# Substitutions in a nanobody against a SpaA-like prealbumin fold protein

The target is a SpaA-like prealbumin fold domain-containing protein from Cytophagales.

Target sequence: MSFANFSFTNTDRTDDQIFNTNLKLTVLDEMGNPVEGATIKLYENEEDYNASENHIKEVFKTDKRGRVTIKDLDAEKYFVNVEKGDLNNYMTGNIVGPLENAKLNKANIIIN

Starting nanobody, numbered sequentially along the chain: EVQLVESGGGLVQAGGSLRLSCVASGITISNDFMAWYRQPPGNERDWVATIHNERTFYADSVKGRFTVSRDNAKNTLYLQMNSLEPEDTATYYCWDQPNEIWGQGTLVTVSS

Co-folded model of the target and the binder:
């Protein structure tokens, strides 16, 4: 075949990628301690983020090292809500990306 | 591989000012989560200040008196300390979170 494993020629090229676009988030407090069990919601746009509506995928929770890997994303920027108890990221930064396509992207989120 | 070297500590009278430097080698620190900690004589290491990207965070005890900053061209983290008090007497350490590297520390003594 002229294009190995090629299937379609539509305007969206995501179904032909060899590697997925993934995001590893690390949640830290202001002192740099990892935060276990923080709740993470991911949004595609600012309007949904501000309304707390239509998060994509499931609600995630951080592991013992304050981390979670979110798989199968697009090369876009995302809005992230992170909470643990009274701590949140409202004033500490809520945008990640734009992501690099076909890579494991890494970002820190600070909650206070 | 990665090394952080603090300097600028010394003896200063209460009410005085001092500027600490932390020079990084082996990496570029321009966007790293970095922090200053201090260890008073006979006590635990306490968090002082954090910088991540362009955001800064401070312990309550130093807010308004201390300023953390970074000079990307010199690959150097700074702590400007104003209105020093005897309670600020400690060995000051810089920390680079991504590489989990501490500097050796620089002693600050504030005399009354």
């Amino acid at each position: 075949m002229s294009f190995a494993n090629f299937s379609f020629t539509n305007t969206d090229r995501t179904d032909d990628q060899i590697f997925n676009t993934n995001l590893k988030l690390t949640v830290l407090d202001e002192m740099g301690n990892p935060v276990e069990g923080a709740t993470i919601k991911l949004y595609e746009n600012e309007e949904d983020y501000n309304a707390s509506e239509n998060h994509i995928k499931e609600v995630f929770k951080t592991d013992k090292r304050g981390r979670v890997t979110i798989k199968d994303l697009d090369a876009e920027k995302y809005f992230v809500n992170v909470e643990k108890g009274d701590l949140n990221n409202y004033m500490t930064g809520n945008i990640v990306g734009p992501l690099e396509n076909a890579k494991l992207n890494k970002a820190n989120i600070i909650i206070n | 591989e990665v090394q952080l070297v603090e300097s600028g500590g010394g003896l200063v009278q209460a009410g005085g000012s001092l500027r600490l430097s932390c020079v990084a080698s082996g990496i570029t620190i321009s966007n790293d989560f970095m922090a200053w900690y201090r260890q008073p004589p006979g006590n635990e290491r306490d968090w002082v200040a954090t910088i991540h990207n362009e955001r800064t965070f401070y312990a309550d005890s130093v807010k308004g008196r201390f300023t953390v900053s970074r000079d990307n061209a010199k690959n150097t983290l700074y702590l400007q300390m104003n209105s020093l008090e005897p309670e600020d007497t400690a060995t000051y350490y810089c920390w680079d979170q991504p590489n989990e590297i501490w500097g050796q520390g620089t002693l600050v003594t504030v005399s009354s």

All structures and outcomes here come from computation, not from measurement.

## H52K

The starting nanobody is our first baseline. Its H52, in CDR2, rests against target N108 and I110. Substituting lysine is likely a setback.

K52 keeps both contacts and adds a hydrogen bond to the N108 backbone. That bond may not repay the cost of placing a charge beside nonpolar I110.

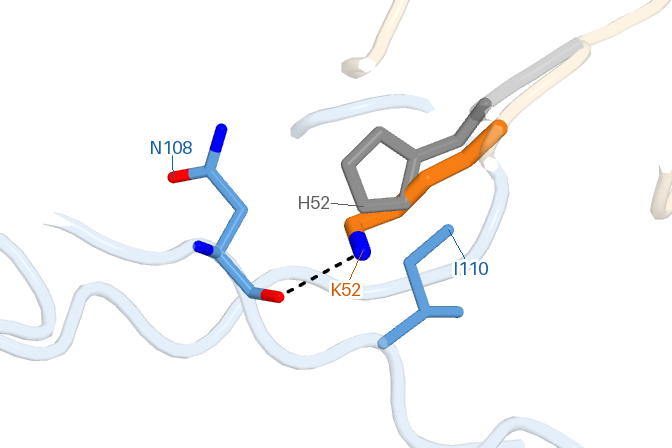
H52K with target N108 and I110, showing the old side chain in gray, the new one in orange and target residues in blue. In every panel, a dashed line is a polar contact in that particular model; only those that persist from model to model count as bonds in the text.

## W95H

Binder W95, in CDR3, lies against target G32. Carrying W95H, the binder is predicted to attach far less firmly.

The variant has no reliable placement on the target. Glycine leaves its backbone exposed, and histidine may be too small and polar to cover it as tryptophan does.

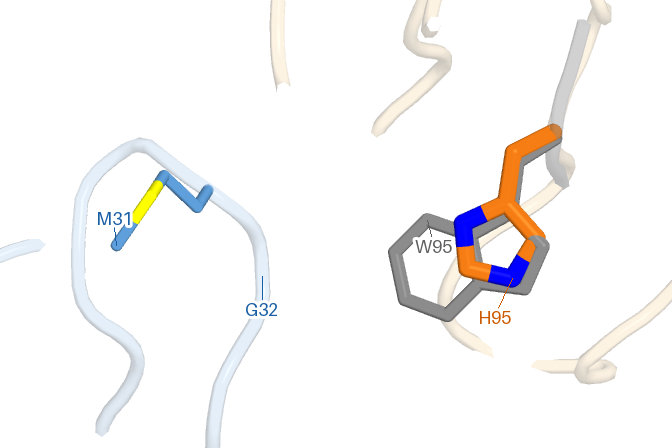
W95H laid onto the baseline pose, with target M31 and G32.

## T50G+F57L

In CDR2, T50 hydrogen-bonds to the backbone of target E30, while F57 touches target E30, T92 and I110. When T50G+F57L is introduced, the modelled complex is much weaker.

No dependable pose emerges. A hydroxyl and an aromatic ring disappear together, so this variant cannot tell us which loss matters.

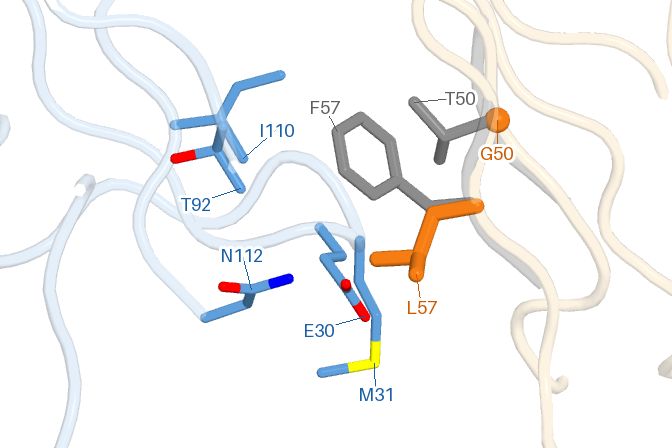
T50G+F57L laid onto the baseline pose, with target E30, M31, T92 and I110.

## F57L

This variant keeps T50 and changes only the ring that meets target E30, T92 and I110. Predicted binding with F57L worsens sharply.

The pose is again uncertain, so this substitution is damaging by itself. Leucine is hydrophobic but probably cannot reproduce the ring's broad, flat contact.

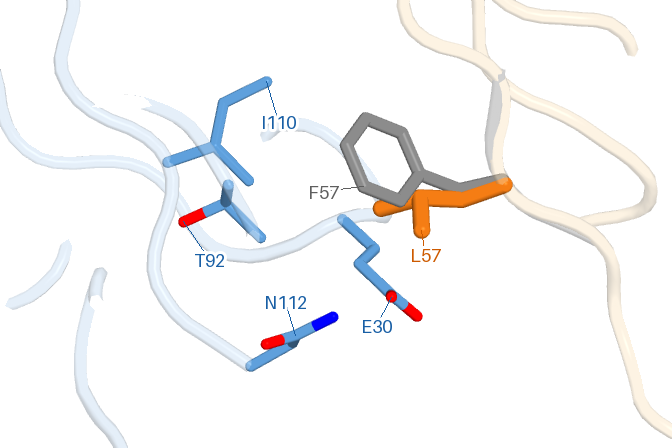
F57L laid onto the baseline pose, with target E30, T92 and I110.

## F33L

Binder F33, in CDR1, nestles among target L28, M31, G32 and I110. The F33L variant is computed to be a far worse binder than the baseline.

Its new contacts cannot be assigned with confidence. The ring may help anchor the nanobody on this largely nonpolar patch.

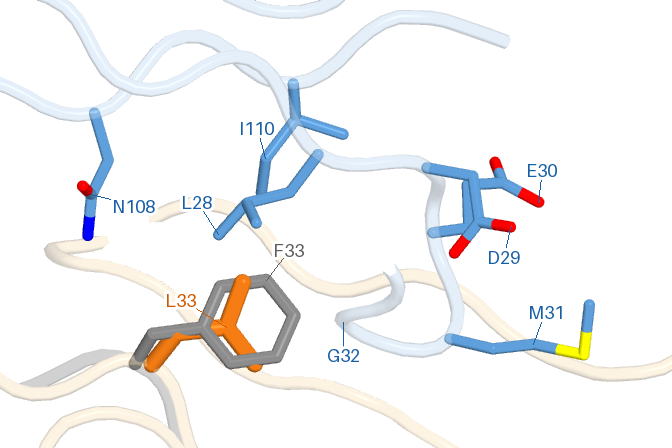
F33L with target L28, M31, G32 and I110.

## F57Y

Tyrosine adds a hydroxyl to the CDR2 ring lying against target E30, T92 and I110. With F57Y in place, the binder is expected to bind much more loosely.

The prediction settles on no clear pose. An aromatic ring is evidently not enough, and the hydroxyl may be crowded or buried without a partner.

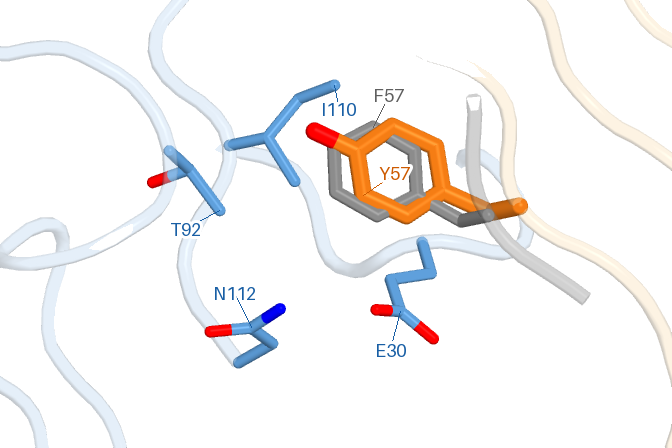
F57Y with target E30, T92, I110 and N112.

## T50K

Lysine replaces the short CDR2 threonine that bonds to the backbone of target E30. T50K is likely a major setback.

No trustworthy arrangement results. A long, charged side chain probably fits poorly so near the target backbone, even though E30 is acidic.

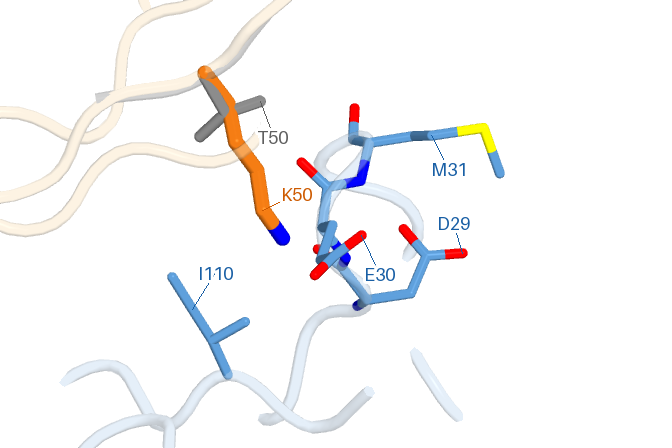
T50K laid onto the baseline pose, with target D29, E30 and M31.

## T50I

Isoleucine keeps the branching of binder T50 but lacks the hydroxyl available to bond with target E30. Carrying T50I, the binder is predicted to attach far less firmly.

Its placement is unresolved. Branching alone seems insufficient, and either the missing hydroxyl or the added bulk could be responsible.

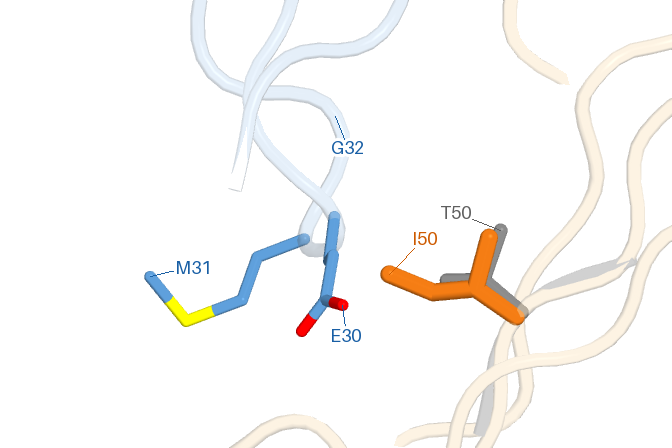
T50I laid onto the baseline pose, with target E30, M31 and G32.

## T50W

This substitution puts a large aromatic group where binder T50 meets the target E30 backbone. When T50W is introduced, the modelled complex is much weaker.

It too lacks a credible pose. Together, the substitutions at position 50 suggest a tight space suited to a small hydrogen-bonding residue.

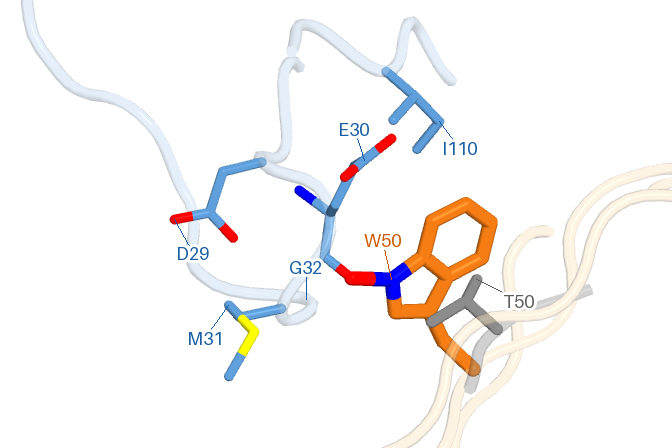
T50W with target D29, E30, M31, G32 and I110.

## Q97W

Binder Q97, in CDR3, touches target L28 and hydrogen-bonds to target N108. Predicted binding with Q97W worsens.

W97 lies against target T26, L28 and N108, but the hydrogen bond is gone. The wider contact apparently does not make up for replacing a flexible polar group with a bulky ring.

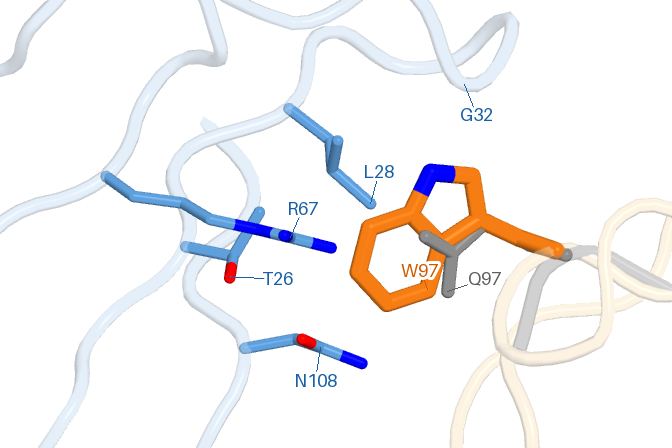
Q97W with target T26, L28 and N108.

## H52L

Leucine replaces the CDR2 histidine beside target N108 and I110. The H52L variant is computed to be a better binder than the starting design and becomes the baseline.

L52 touches the same two residues. A nonpolar side chain probably suits the surface of I110 better than histidine or lysine does.

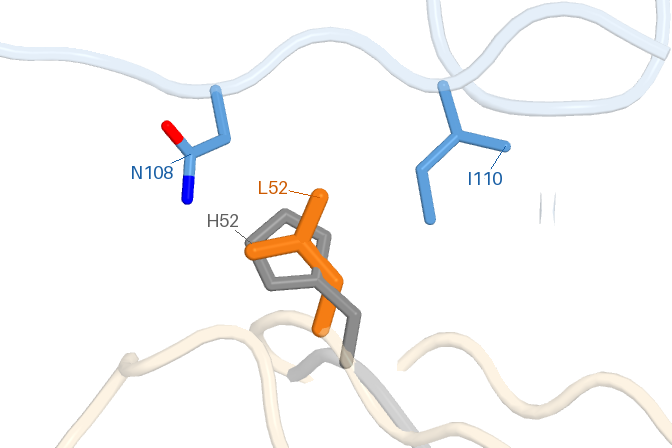
H52L with target N108 and I110.

## F33V

On the H52L baseline, valine replaces the CDR1 ring that contacts target L28, M31, G32 and I110. With F33V in place, the binder is expected to bind more loosely.

V33 keeps L28 and gains target N108, but loses the other partners. It is probably too short to span the patch.

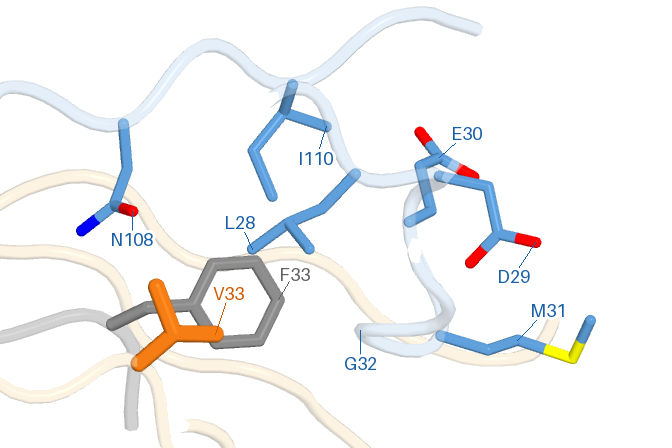
F33V with target L28, M31, G32, N108 and I110.

## F33L on the H52L baseline

Leucine again replaces binder F33 against target L28, M31, G32 and I110, now with L52 present. F33L is likely a large setback here too.

L33 retains L28, G32 and I110 but loses M31. That loss may contribute, though the contacts do not explain why leucine fares worse than valine.

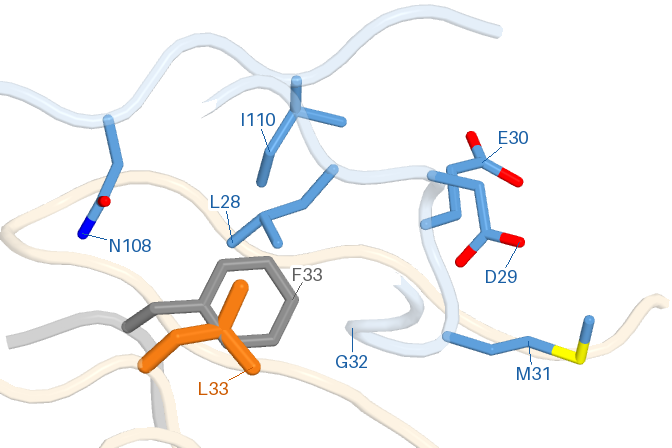
F33L with target L28, M31, G32 and I110.

## F57N

Asparagine puts a small amide where binder F57 meets target E30, T92 and I110. Carrying F57N, the binder is predicted to attach far less firmly.

No reliable pose is found. The amide presumably offers too little nonpolar surface to stand in for the ring.

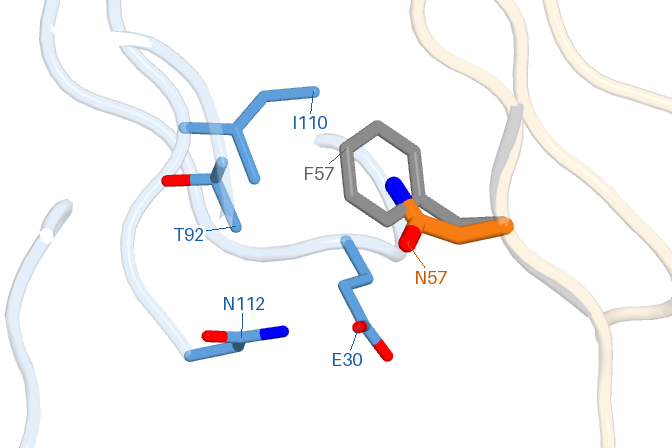
F57N laid onto the baseline pose, with target E30, T92 and I110.

## F33K+F57I

Binder F33 covers target L28, M31 and G32, binder F57 covers target E30 and T92, and both touch target I110. When F33K+F57I is introduced, the modelled complex is much weaker.

The binding geometry is uncertain. The variant removes both rings and brings a charge to a nonpolar patch, and we cannot separate these effects.

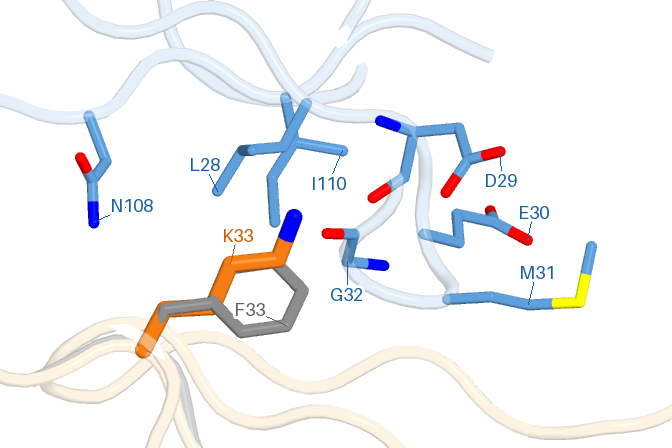
F33K from the double variant laid onto the baseline pose, with target L28, M31, G32 and I110.

## F57V

Valine offers a short, branched side chain in place of the CDR2 ring on target E30, T92 and I110. Predicted binding with F57V worsens greatly.

As with every replacement tried here, the pose is unresolved. This suggests that the site depends on phenylalanine's particular size and shape.

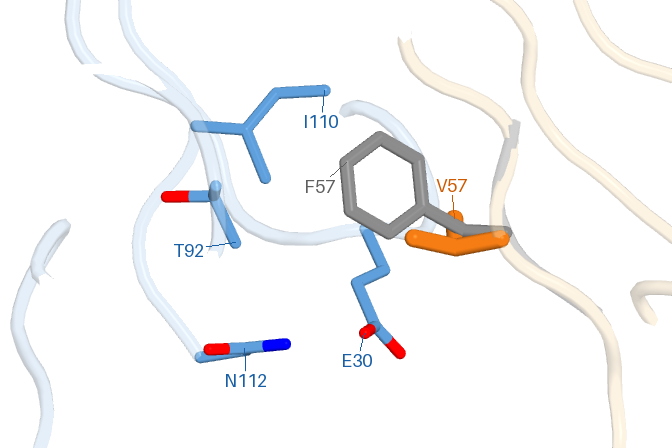
F57V laid onto the baseline pose, with target E30, T92 and I110.

## F33L+P98E

Binder F33 contacts target L28, M31, G32 and I110, whereas P98, in CDR3, has no consistent target partner. The F33L+P98E variant is computed to be a better binder than the baseline, and both substitutions are carried forward with H52L.

L33 again touches L28, G32 and I110, while E98 only grazes target R67 and K106. Because F33L alone does badly on the same baseline, P98E accounts for the turnaround. Attraction to these basic residues is a plausible reason, as is a loop freed by removing proline. P98E is not tested alone, so we cannot tell whether L33 helps.

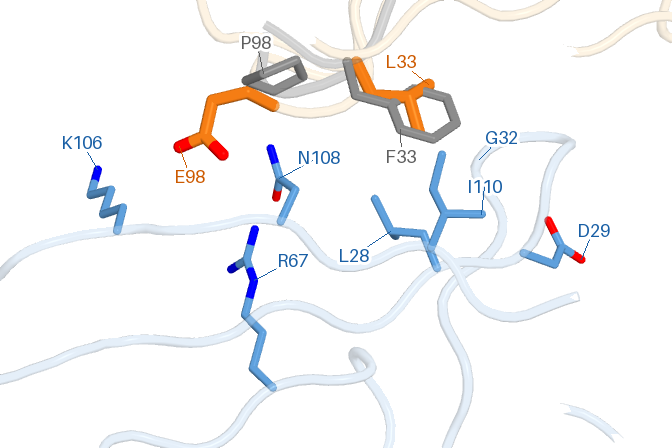
F33L+P98E with target L28, G32, R67, K106 and I110.

## R55L

In the current baseline, R55 of CDR2 hydrogen-bonds to the backbones of target M91 and T92 and leans on T92. With R55L in place, the binder is expected to bind more tightly, and the substitution is kept.

L55 preserves the T92 contact without the hydrogen bonds. Those bonds may be worth less than the cost of stripping water from arginine and fixing its long side chain.

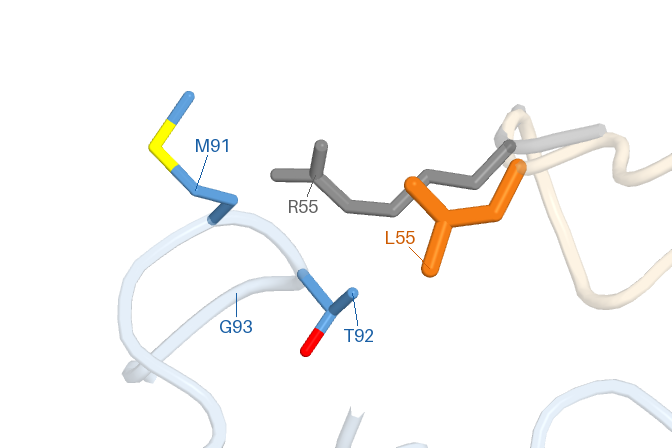
R55L with target M91, T92 and G93.

## F33L+H52L+R55L+P98E

The best design carries these four substitutions. It is predicted to bind far better than the starting nanobody, with a confidently modelled interface.

Final sequence: EVQLVESGGGLVQAGGSLRLSCVASGITISNDLMAWYRQPPGNERDWVATILNELTFYADSVKGRFTVSRDNAKNTLYLQMNSLEPEDTATYYCWDQENEIWGQGTLVTVSS

In this model, binder E98 forms a salt bridge with target R67, and the unchanged binder E100 forms one with target R65. Binder Q97 still touches target L28 but no longer bonds to N108.

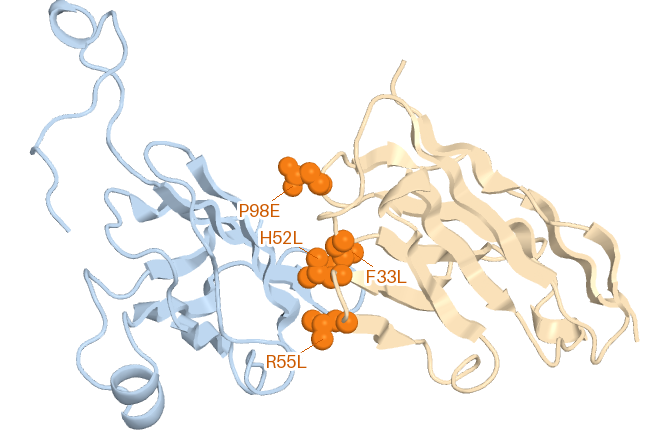
The final complex, with the target in pale blue, the binder in pale orange and substituted side chains as orange spheres.

## What this target wants from a binder

The predictions favor a binder that grips the target's E30 to G32 loop and covers nearby L28 and I110. Binder T50 and framework Y37 hydrogen-bond to the loop backbone, while framework W47 and CDR3 W95 lie against the loop. Binder F57 spans target E30, T92 and I110. Y37 and W47 are never varied, so their roles rest on modelled contacts alone.

Around this core, the predictions favor leucine at binder positions 52 and 55, and glutamate at 98 facing the target's basic residues. Position 33 prefers phenylalanine when 98 is proline, and leucine there succeeds only alongside E98.

They disfavor replacing binder T50 or F57, even with similar residues, as well as histidine at 95, lysine at 52 and tryptophan at 97.